Nanobody design against a putative methyltransferase from Methanosarcinales

The target is a putative methyltransferase from Methanosarcinales, and the sequence used may be one domain of it. The site spans strands, loops and part of a helix, mixing nonpolar side chains with charged ones. All structures and binding effects described here are computed, and none is measured.

Target sequence: MDIEEVVRIHAKPSGEEGKKVGLEMNEHHFDLWKWGVGHISIEPASWILDVGCGGGRAVSILADLVEAGKVYGIDHSPEMVGLATELNRDAVVSEHVTIIHSSVSELPFPDGMFDIVTAFETCYFWPDIVEDLKEVRRVLKDGGMLLLVNEMYEHASFEDRNTPYSKVDGMNIFSPQDYRDMLESAGFSSVDIDEAPENNWITVIAVK

Starting binder, a 112-residue nanobody (VHH): EVQLVESGGGLVQAGGSLRLSCVASGILVELHQMAWYRQPPGNERDWVATIFKDVLLYADSVKGRFTVSRDNAKNTLYLQMNSLEPEDTATYYCWDRRNKIWGQGTLVTVSS

Backbone model:
């Protein structure tokens, strides 16, 4: 099943499986996720980790994409872990999906476990971005990739909108050059960045 | 000084069971990400299982057959290995991720 088809199925979650927990509040984030995921090719047997999985909607989409693989989600909020587990209940029971209460700063996985690590809207809040990126790199396979997708990045056209957020304790808004520098410092071998400046959207792809 | 001491390895027939122990000093195992790894003869170390807080994770090759646990009062990790196969033959190591400290290992040999 290709990315576009999976995204269409999840575009308007309905029925019993598409329960309203967290999904309807994030419809514009769904367009962001579609845009971000569309930058990469995902093999059906891939093992994927979603960092900061929230209510688990991205996990659901990824789980449909990797029918022969596995999806893991982590969130440091026990409430979000509960919601993500409930949303993905059937896939969790079958062990296709695993949701864990954990921090990106100390991932409970061995080295080289994942083909892909995703982070949608979460790296703003990582406590020590370069060290946390090193932890992400650790759990990636050689040649594996990190996909970061954010709806805010440092850009002159959005300085007025973004300035209040940059004052929030623990929140960091990064420029494209910041991403390159941080990922290089963390030891990633290549970095590819796509910007949608009209929306202030950024997709960052880094390879181990 | 952190020290991890594995024991319980030995020779067992296929289909048998063993329980490995890892006694820790210098840390509290309940507060650290602890793992079991194994190194088959002539190969690299492979991850087997992780225990961290309430999280238990297993490699697919051992899931359903192996169980990791800990006894916090004895500051000891365990690996219960059931339905052993010749492919499980390896030196088994206890690992403390935070300090990056390995135990000395305990050899498990599974005969066909």
């Amino acid at each position: 099943m290709d990315i576009e088809e999976v995204v269409r199925i999840h575009a308007k979650p309905s029925g019993e499986e598409g329960k309203k927990v967290g999904l309807e509040m994030n419809e514009h984030h769904f367009d962001l996720w579609k845009w971000g995921v569309g930058h990469i090719s995902i093999e059906p047997a891939s093992w994927i980790l979603d960092v900061g999985c929230g209510g688990g909607r991205a996990v659901s989409i990824l789980a449909d994409l990797v029918e022969a693989g596995k999806v893991y989600g982590i969130d440091h909020s026990p409430e979000m872990v509960g919601l993500a587990t409930e949303l993905n209940r059937d896939a969790v029971v079958s062990e296709h999906v695993t949701i864990i209460h954990s921090s990106v700063s100390e991932l409970p996985f061995p080295d080289g476990m994942f083909d892909i690590v995703t982070a949608f809207e979460t790296c703003y809040f990582w406590p020590d971005i370069v060290e946390d990126l090193k932890e992400v790199r650790r759990v990636l396979k050689d040649g594996g990739m990190l996909l970061l997708v954010n709806e805010m990045y440092e850009h002159a056209s959005f300085e007025d909108r973004n300035t209040p957020y940059s004052k929030v304790d623990g929140m960091n808004i990064f420029s494209p050059q910041d991403y390159r520098d941080m990922l290089e410092s963390a030891g990633f071998s290549s970095v590819d960045i796509d910007e949608a400046p009209e929306n202030n959207w950024i997709t960052v792809i880094a390879v181990k | 000084e952190v020290q991890l001491v594995e024991s319980g390895g030995g020779l067992v027939q296929a289909g048998g069971s063993l329980r490995l122990s890892c006694v820790a000093s210098g840390i509290l195992v309940e507060l650290h990400q602890m793992a079991w790894y194994r190194q088959p003869p002539g190969n690299e170390r492979d991850w087997v299982a992780t225990i961290f807080k309430d999280v238990l994770l297993y490699a697919d090759s051992v899931k359903g057959r192996f169980t990791v646990s800990r006894d916090n009062a004895k500051n000891t990790l365990y690996l219960q290995m059931n339905s052993l196969e010749p492919e499980d033959t390896a030196t088994y190591y206890c690992w403390d991720r935070r300090n990056k400290i390995w135990g000395q290992g305990t050899l498990v040999t599974v005969s066909s």

Numbering is sequential along each chain and follows no antibody scheme. At the start, the binder's CDR2 residues Val55 and Leu57 lie against target Ile100 and Pro108, while Gln33 in CDR1 hydrogen-bonds to the backbone of target Leu107. Each trial mutates the best design so far, the incumbent, and is compared with it.

Trial 1. With Thr50Val/Arg97Asn/Arg98Lys, predicted binding to the target rises. In CDR2, Thr50 only grazes target Pro108, whereas the similarly sized but nonpolar valine rests on target Pro110. In CDR3, Arg97 and Arg98 give up salt bridges to target Glu135 and Glu106 respectively, and their replacements make little contact. Removing Arg97 may ease repulsion from target Arg138, although binder Lys100 now approaches that residue. No mutation can be credited alone, and all three carry forward.

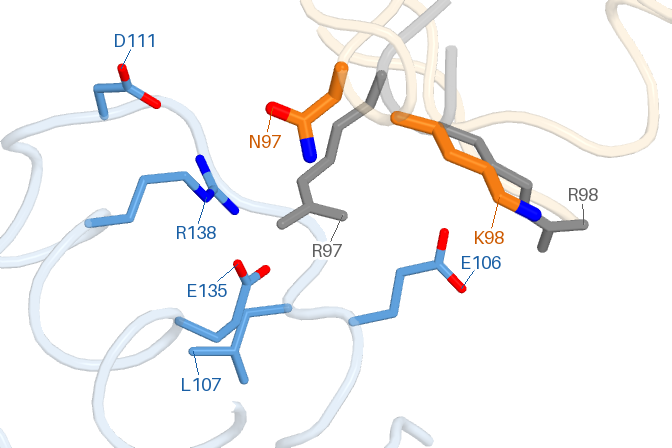
Arg97Asn and Arg98Lys near target Glu106, Glu135 and Arg138, with old side chains gray, new ones orange and target residues blue. Each close-up shows one of several predicted models, with close polar atoms joined by dashes; the text counts only contacts that most of the models share.

Trial 2. The complex bearing Gln33Asn/Val50Thr/Asn97Gln is predicted to be about as tight as the incumbent's. The shorter Asn33 keeps the hydrogen bond to the backbone of target Leu107 but loses its packing against Pro108, and Thr50 gives up target Pro110. The longer Gln97 reaches target Arg138 and hydrogen-bonds to it. Gains and losses may cancel, and the incumbent stays.

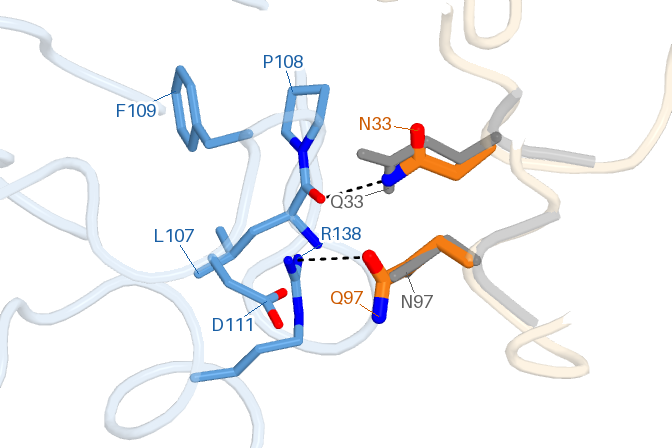
Gln33Asn and Asn97Gln with target Leu107, Pro108 and Arg138.

Trial 3. The Phe52Ser/Val55Phe/Asn97Asp variant is predicted to associate far less readily than the incumbent. It has no reliable modelled position on the target, so only the old contacts offer clues. Serine removes the CDR2 ring that lies against target Glu106 and Pro108, while phenylalanine may crowd the spot where Val55 meets target Ile100 and Pro108. The mutations are dropped.

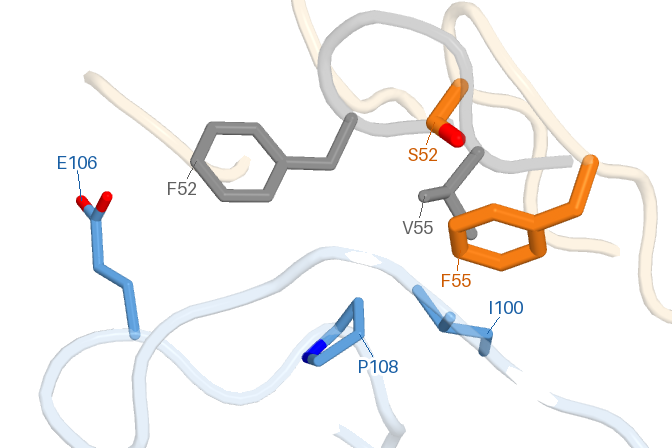
Val55Phe and Phe52Ser with target Ile100, Glu106 and Pro108.

Trial 4. With Gln33Leu/Leu57Pro/Asn97Tyr, computed binding drops sharply. The bound arrangement is uncertain, but leucine cannot make the side-chain hydrogen bond that Gln33 offers target Leu107. Proline probably loses the contacts of Leu57 with target Phe109 and Met113, and may distort the CDR2 backbone. The incumbent stays.

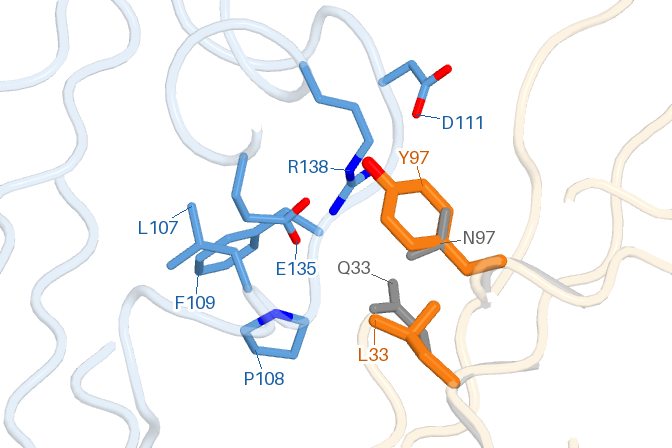
Gln33Leu and Asn97Tyr, overlaid on the incumbent's pose, with target Leu107, Pro108 and Arg138.

Trial 5. The complex bearing Gln33Ile/Phe52Lys/Val55Ser is expected to be far looser than the incumbent's. All three original residues touch target Pro108. Isoleucine lacks the hydrogen-bonding amide of Gln33, while lysine and serine put charged or polar groups where nonpolar ones cover the proline ring. These are plausible costs, though no dependable structure confirms them. Nothing is kept.

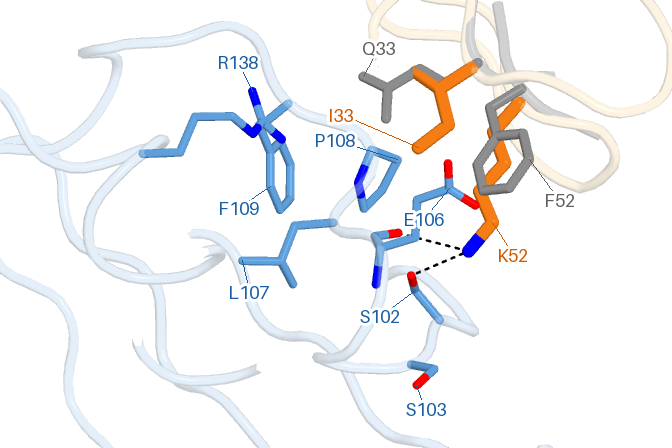
Gln33Ile and Phe52Lys with target Glu106, Leu107 and Pro108.

Trial 6. The Phe52Leu/Val55Leu/Asn97His variant is modelled as associating much less readily than the incumbent. Its new contacts cannot be assigned. Both CDR2 positions remain hydrophobic, which suggests that shape matters around target Ile100 and Pro108, but histidine near target Asp111 and Arg138 could also be responsible. The incumbent is unchanged.

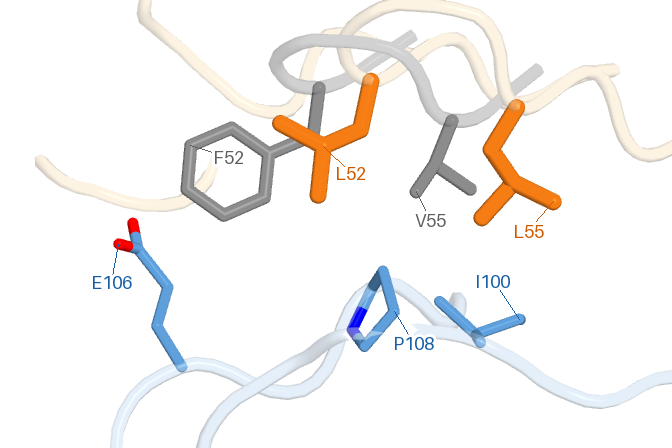
Val55Leu and Phe52Leu with target Ile100, Glu106 and Pro108.

Trial 7. With Val50Thr/Phe52His/Asn97Arg, predicted binding falls steeply. Phe52 lies against target Glu106 and Pro108, whereas the smaller, more polar histidine only brushes Glu106. Thr50 loses target Pro110. Arg97 restores the salt bridge to target Glu135, along with a close approach to the positive Arg138. Binder Leu57 regains target Ile100 and Pro108, apparently without making up for the packing lost elsewhere. The variant is set aside.

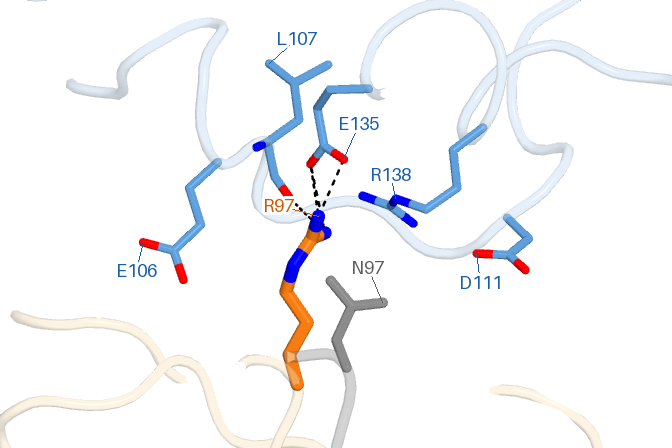
Asn97Arg with target Asp111, Glu135 and Arg138.

Trial 8. The complex bearing Leu57Trp is predicted to be far looser than the incumbent's. Leucine sits against target Phe109 and Met113, and the tryptophan variant cannot be placed reliably. The larger ring may be hard to accommodate among the binder's present side chains, but there are no contacts to show why. The incumbent stays.

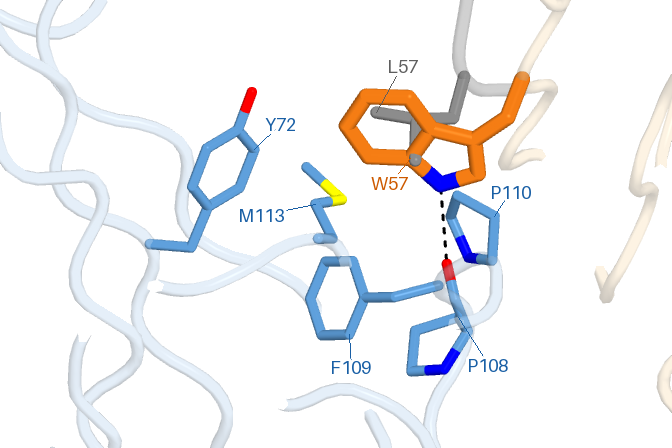
Leu57Trp with target Tyr72, Phe109 and Met113.

Trial 9. The Val55Trp variant is expected to associate far less readily than the incumbent. Valine fits against target Ile100 and Pro108, and this single mutation leaves no trustworthy bound structure. A reasonable inference is that an indole ring is too bulky for this spot. Val55 remains.

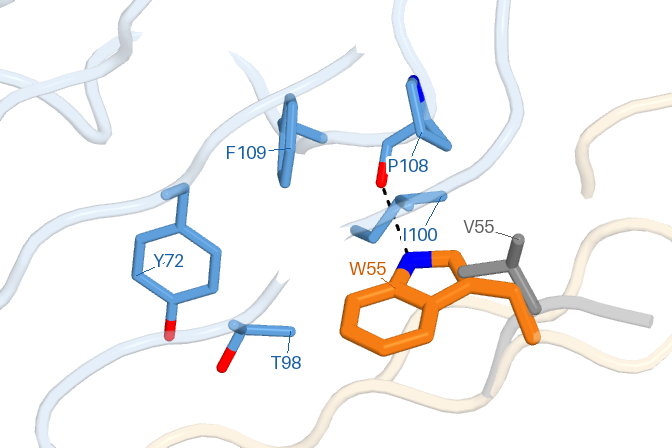
Val55Trp with target Thr98, Ile100 and Pro108.

Trial 10. With Val50Ile/Phe52Leu/Leu57Glu, modelled binding drops by a large margin. The new geometry is unresolved. Glutamate would bring a charge against target Phe109 and Met113, which offer nothing to replace its surrounding water. Added bulk beside target Pro110 and loss of the binder's Phe52 ring may also contribute. None carries forward.

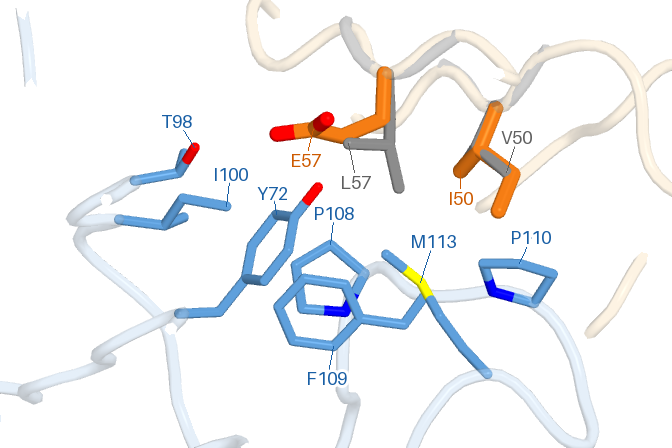
Leu57Glu and Val50Ile, overlaid on the incumbent's pose, with target Phe109, Pro110 and Met113.

Trial 11. The complex bearing Glu30Arg/Gln33Ser/Leu57Trp is predicted to be tighter than the incumbent's. Trp57 keeps target Phe109 and Met113 and extends across Tyr72, Ile100 and Pro108, a largely nonpolar surface suited to a broad ring. Ser33 hydrogen-bonds to the target backbone at Pro108 in place of Leu107, and position 30 in CDR1 has no lasting contact before or after. Binder Tyr37 gains packing against target Pro110 and a hydrogen bond to the Asp111 backbone, and binder Trp47 meets the target's own Trp47. Binder Phe52, Val55 and Asp60 lose contacts with target Glu106, Pro108 and Lys70 respectively. Since Leu57Trp alone fares badly in trial 8, its companions matter, perhaps because the small serine lets the interface settle around the ring. All three mutations carry forward.

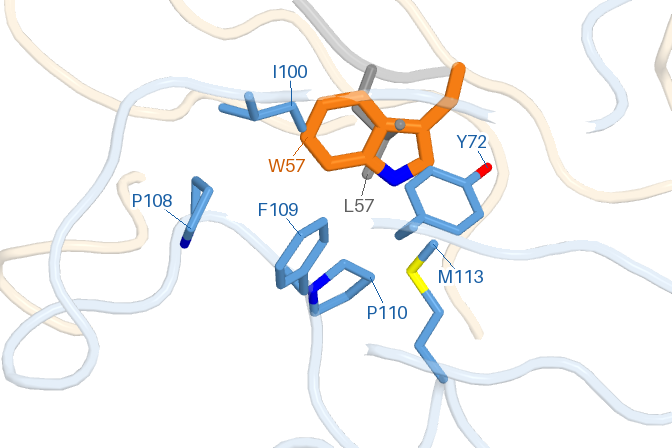
Leu57Trp with target Tyr72, Ile100, Pro108, Phe109 and Met113.

Trial 12. The Val55Ile variant is computed to associate about as readily as the incumbent. Isoleucine preserves valine's branching and its contact with target Ile100, and the extra carbon reaches target Thr98. The added contact brings no clear benefit, so Val55 stays.

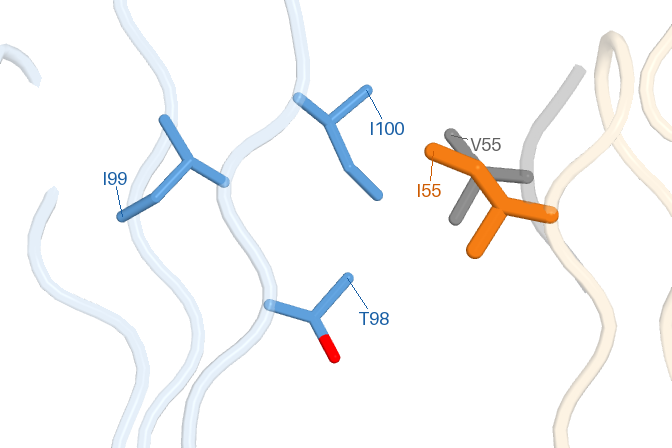
Val55Ile with target Thr98, Ile99 and Ile100.

Trial 13. With Leu31Asn, predicted binding rises. Neither side chain at this CDR1 position holds a contact with the target, and binder Tyr37 loses its hydrogen bond to target Asp111, so the contacts do not explain the gain. An indirect effect on loop shape is possible. The variant becomes the incumbent.

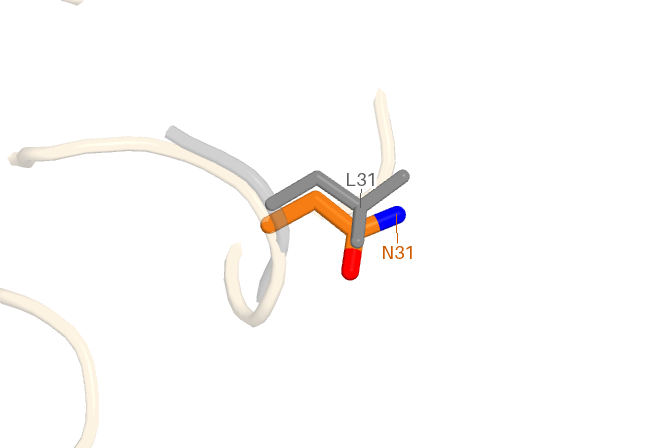
Leu31Asn, with no target residue close enough to be drawn.

Trial 14. The complex bearing Ser33Leu/Trp57Arg/Asn97Glu is expected to be much looser than the incumbent's. In the incumbent, Ser33 and Asn97 hydrogen-bond to the target backbone at Pro108 and Leu107 respectively. The mutations put both bonds at risk and bring a charge to the nonpolar patch under Trp57. That may explain why no credible bound arrangement emerges. The incumbent stays.

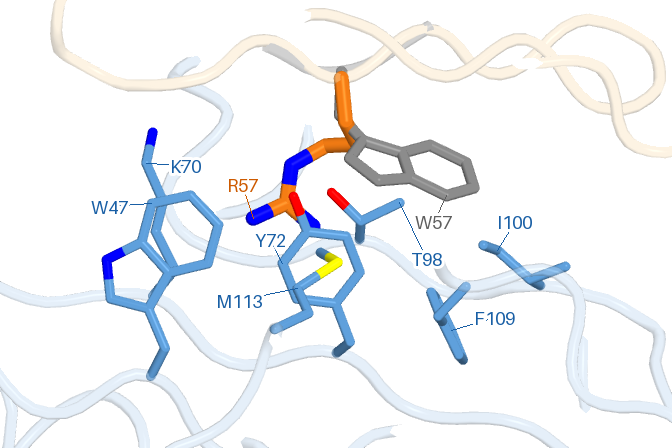
Trp57Arg, overlaid on the incumbent's pose, with target Tyr72, Ile100, Phe109 and Met113.

Trial 15. The Ser33Gly/Phe52Trp/Asn97Gly variant is predicted to associate far less readily than the incumbent. The glycines remove two side chains that bond to the target backbone and may loosen their loops. Tryptophan may be too large where Phe52 now meets target Ile100 and Pro108. The variant's placement is too uncertain to check either idea, and it is dropped.

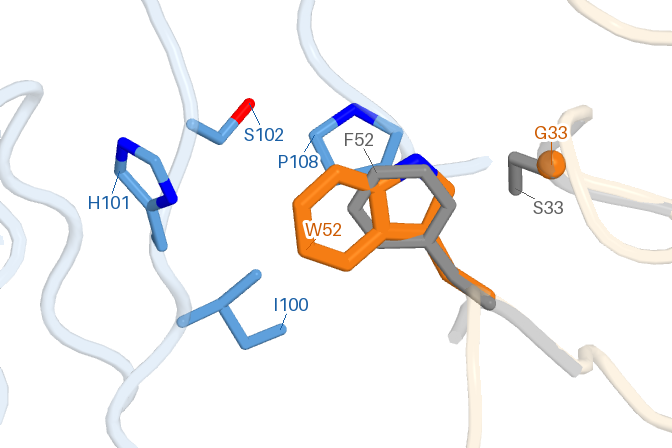
Phe52Trp and Ser33Gly, overlaid on the incumbent's pose, with target Ile100, His101 and Pro108.

Trial 16. With Phe52Arg/Val55Gln/Lys100Asp, computed binding falls sharply. Replacing Lys100 in the binder's CDR3 with aspartate could relieve repulsion from target Arg138. However, Phe52 and Val55 both cover target Ile100, and charged or polar replacements probably suit it poorly. No reliable complex is obtained, and the effects cannot be separated. The incumbent stays.

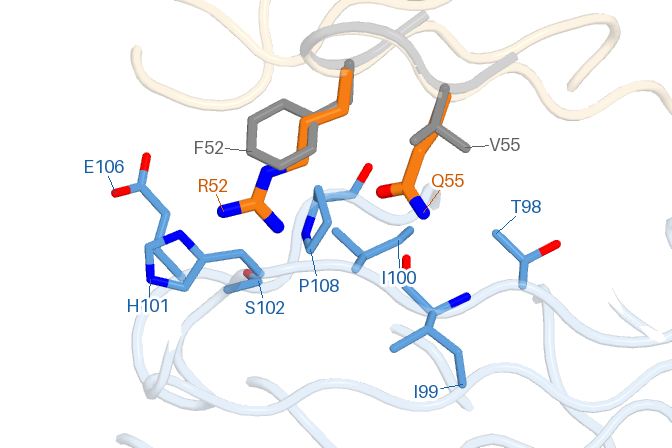
Phe52Arg and Val55Gln, overlaid on the incumbent's pose, with target Thr98, Ile100 and Pro108.

The best design overall comes from trial 13 and carries Glu30Arg/Leu31Asn/Gln33Ser/Thr50Val/Leu57Trp/Arg97Asn/Arg98Lys. It is predicted to bind far better than the start, and its interface is modelled with confidence.

Final sequence: EVQLVESGGGLVQAGGSLRLSCVASGILVRNHSMAWYRQPPGNERDWVAVIFKDVLWYADSVKGRFTVSRDNAKNTLYLQMNSLEPEDTATYYCWDNKNKIWGQGTLVTVSS

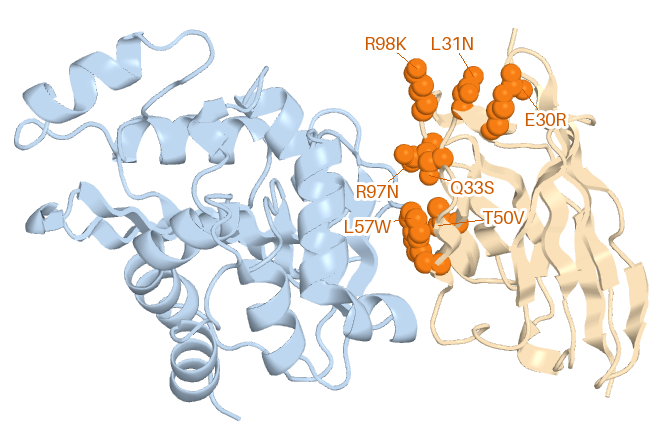
The whole final complex, with the target pale blue, the binder pale orange and side chains that differ from the start as orange spheres.

The predictions favor a binder that covers the target's nonpolar patch with closely fitted CDR2 side chains. Trp57 spans the patch, Phe52 meets target Ile100 and Pro108, and valine or isoleucine at 55 rests on Ile100. Val50 and framework Trp47 cover target Pro110. Tryptophan at 57 depends on context, being favored alongside Arg30 and Ser33 but strongly disfavored when introduced alone.

Around this core, the predictions favor neutral hydrogen-bonding side chains, with Ser33 and Asn97 engaging the target backbone at Pro108 and Leu107. Asn31 helps without a direct contact. Binder Lys53 hydrogen-bonds to target His101 and binder Lys63 pairs with target Glu95, though no trial tests either.

The clearest change to avoid is tryptophan at binder position 55. The predictions also disfavor every variant that replaces Phe52, puts leucine, isoleucine or glycine at 33, makes 55 polar, or puts proline or a charge at 57, although each of these comes with other mutations. Overall, they favor fitted nonpolar packing and backbone hydrogen bonds, while the starting CDR3 salt bridges appear dispensable.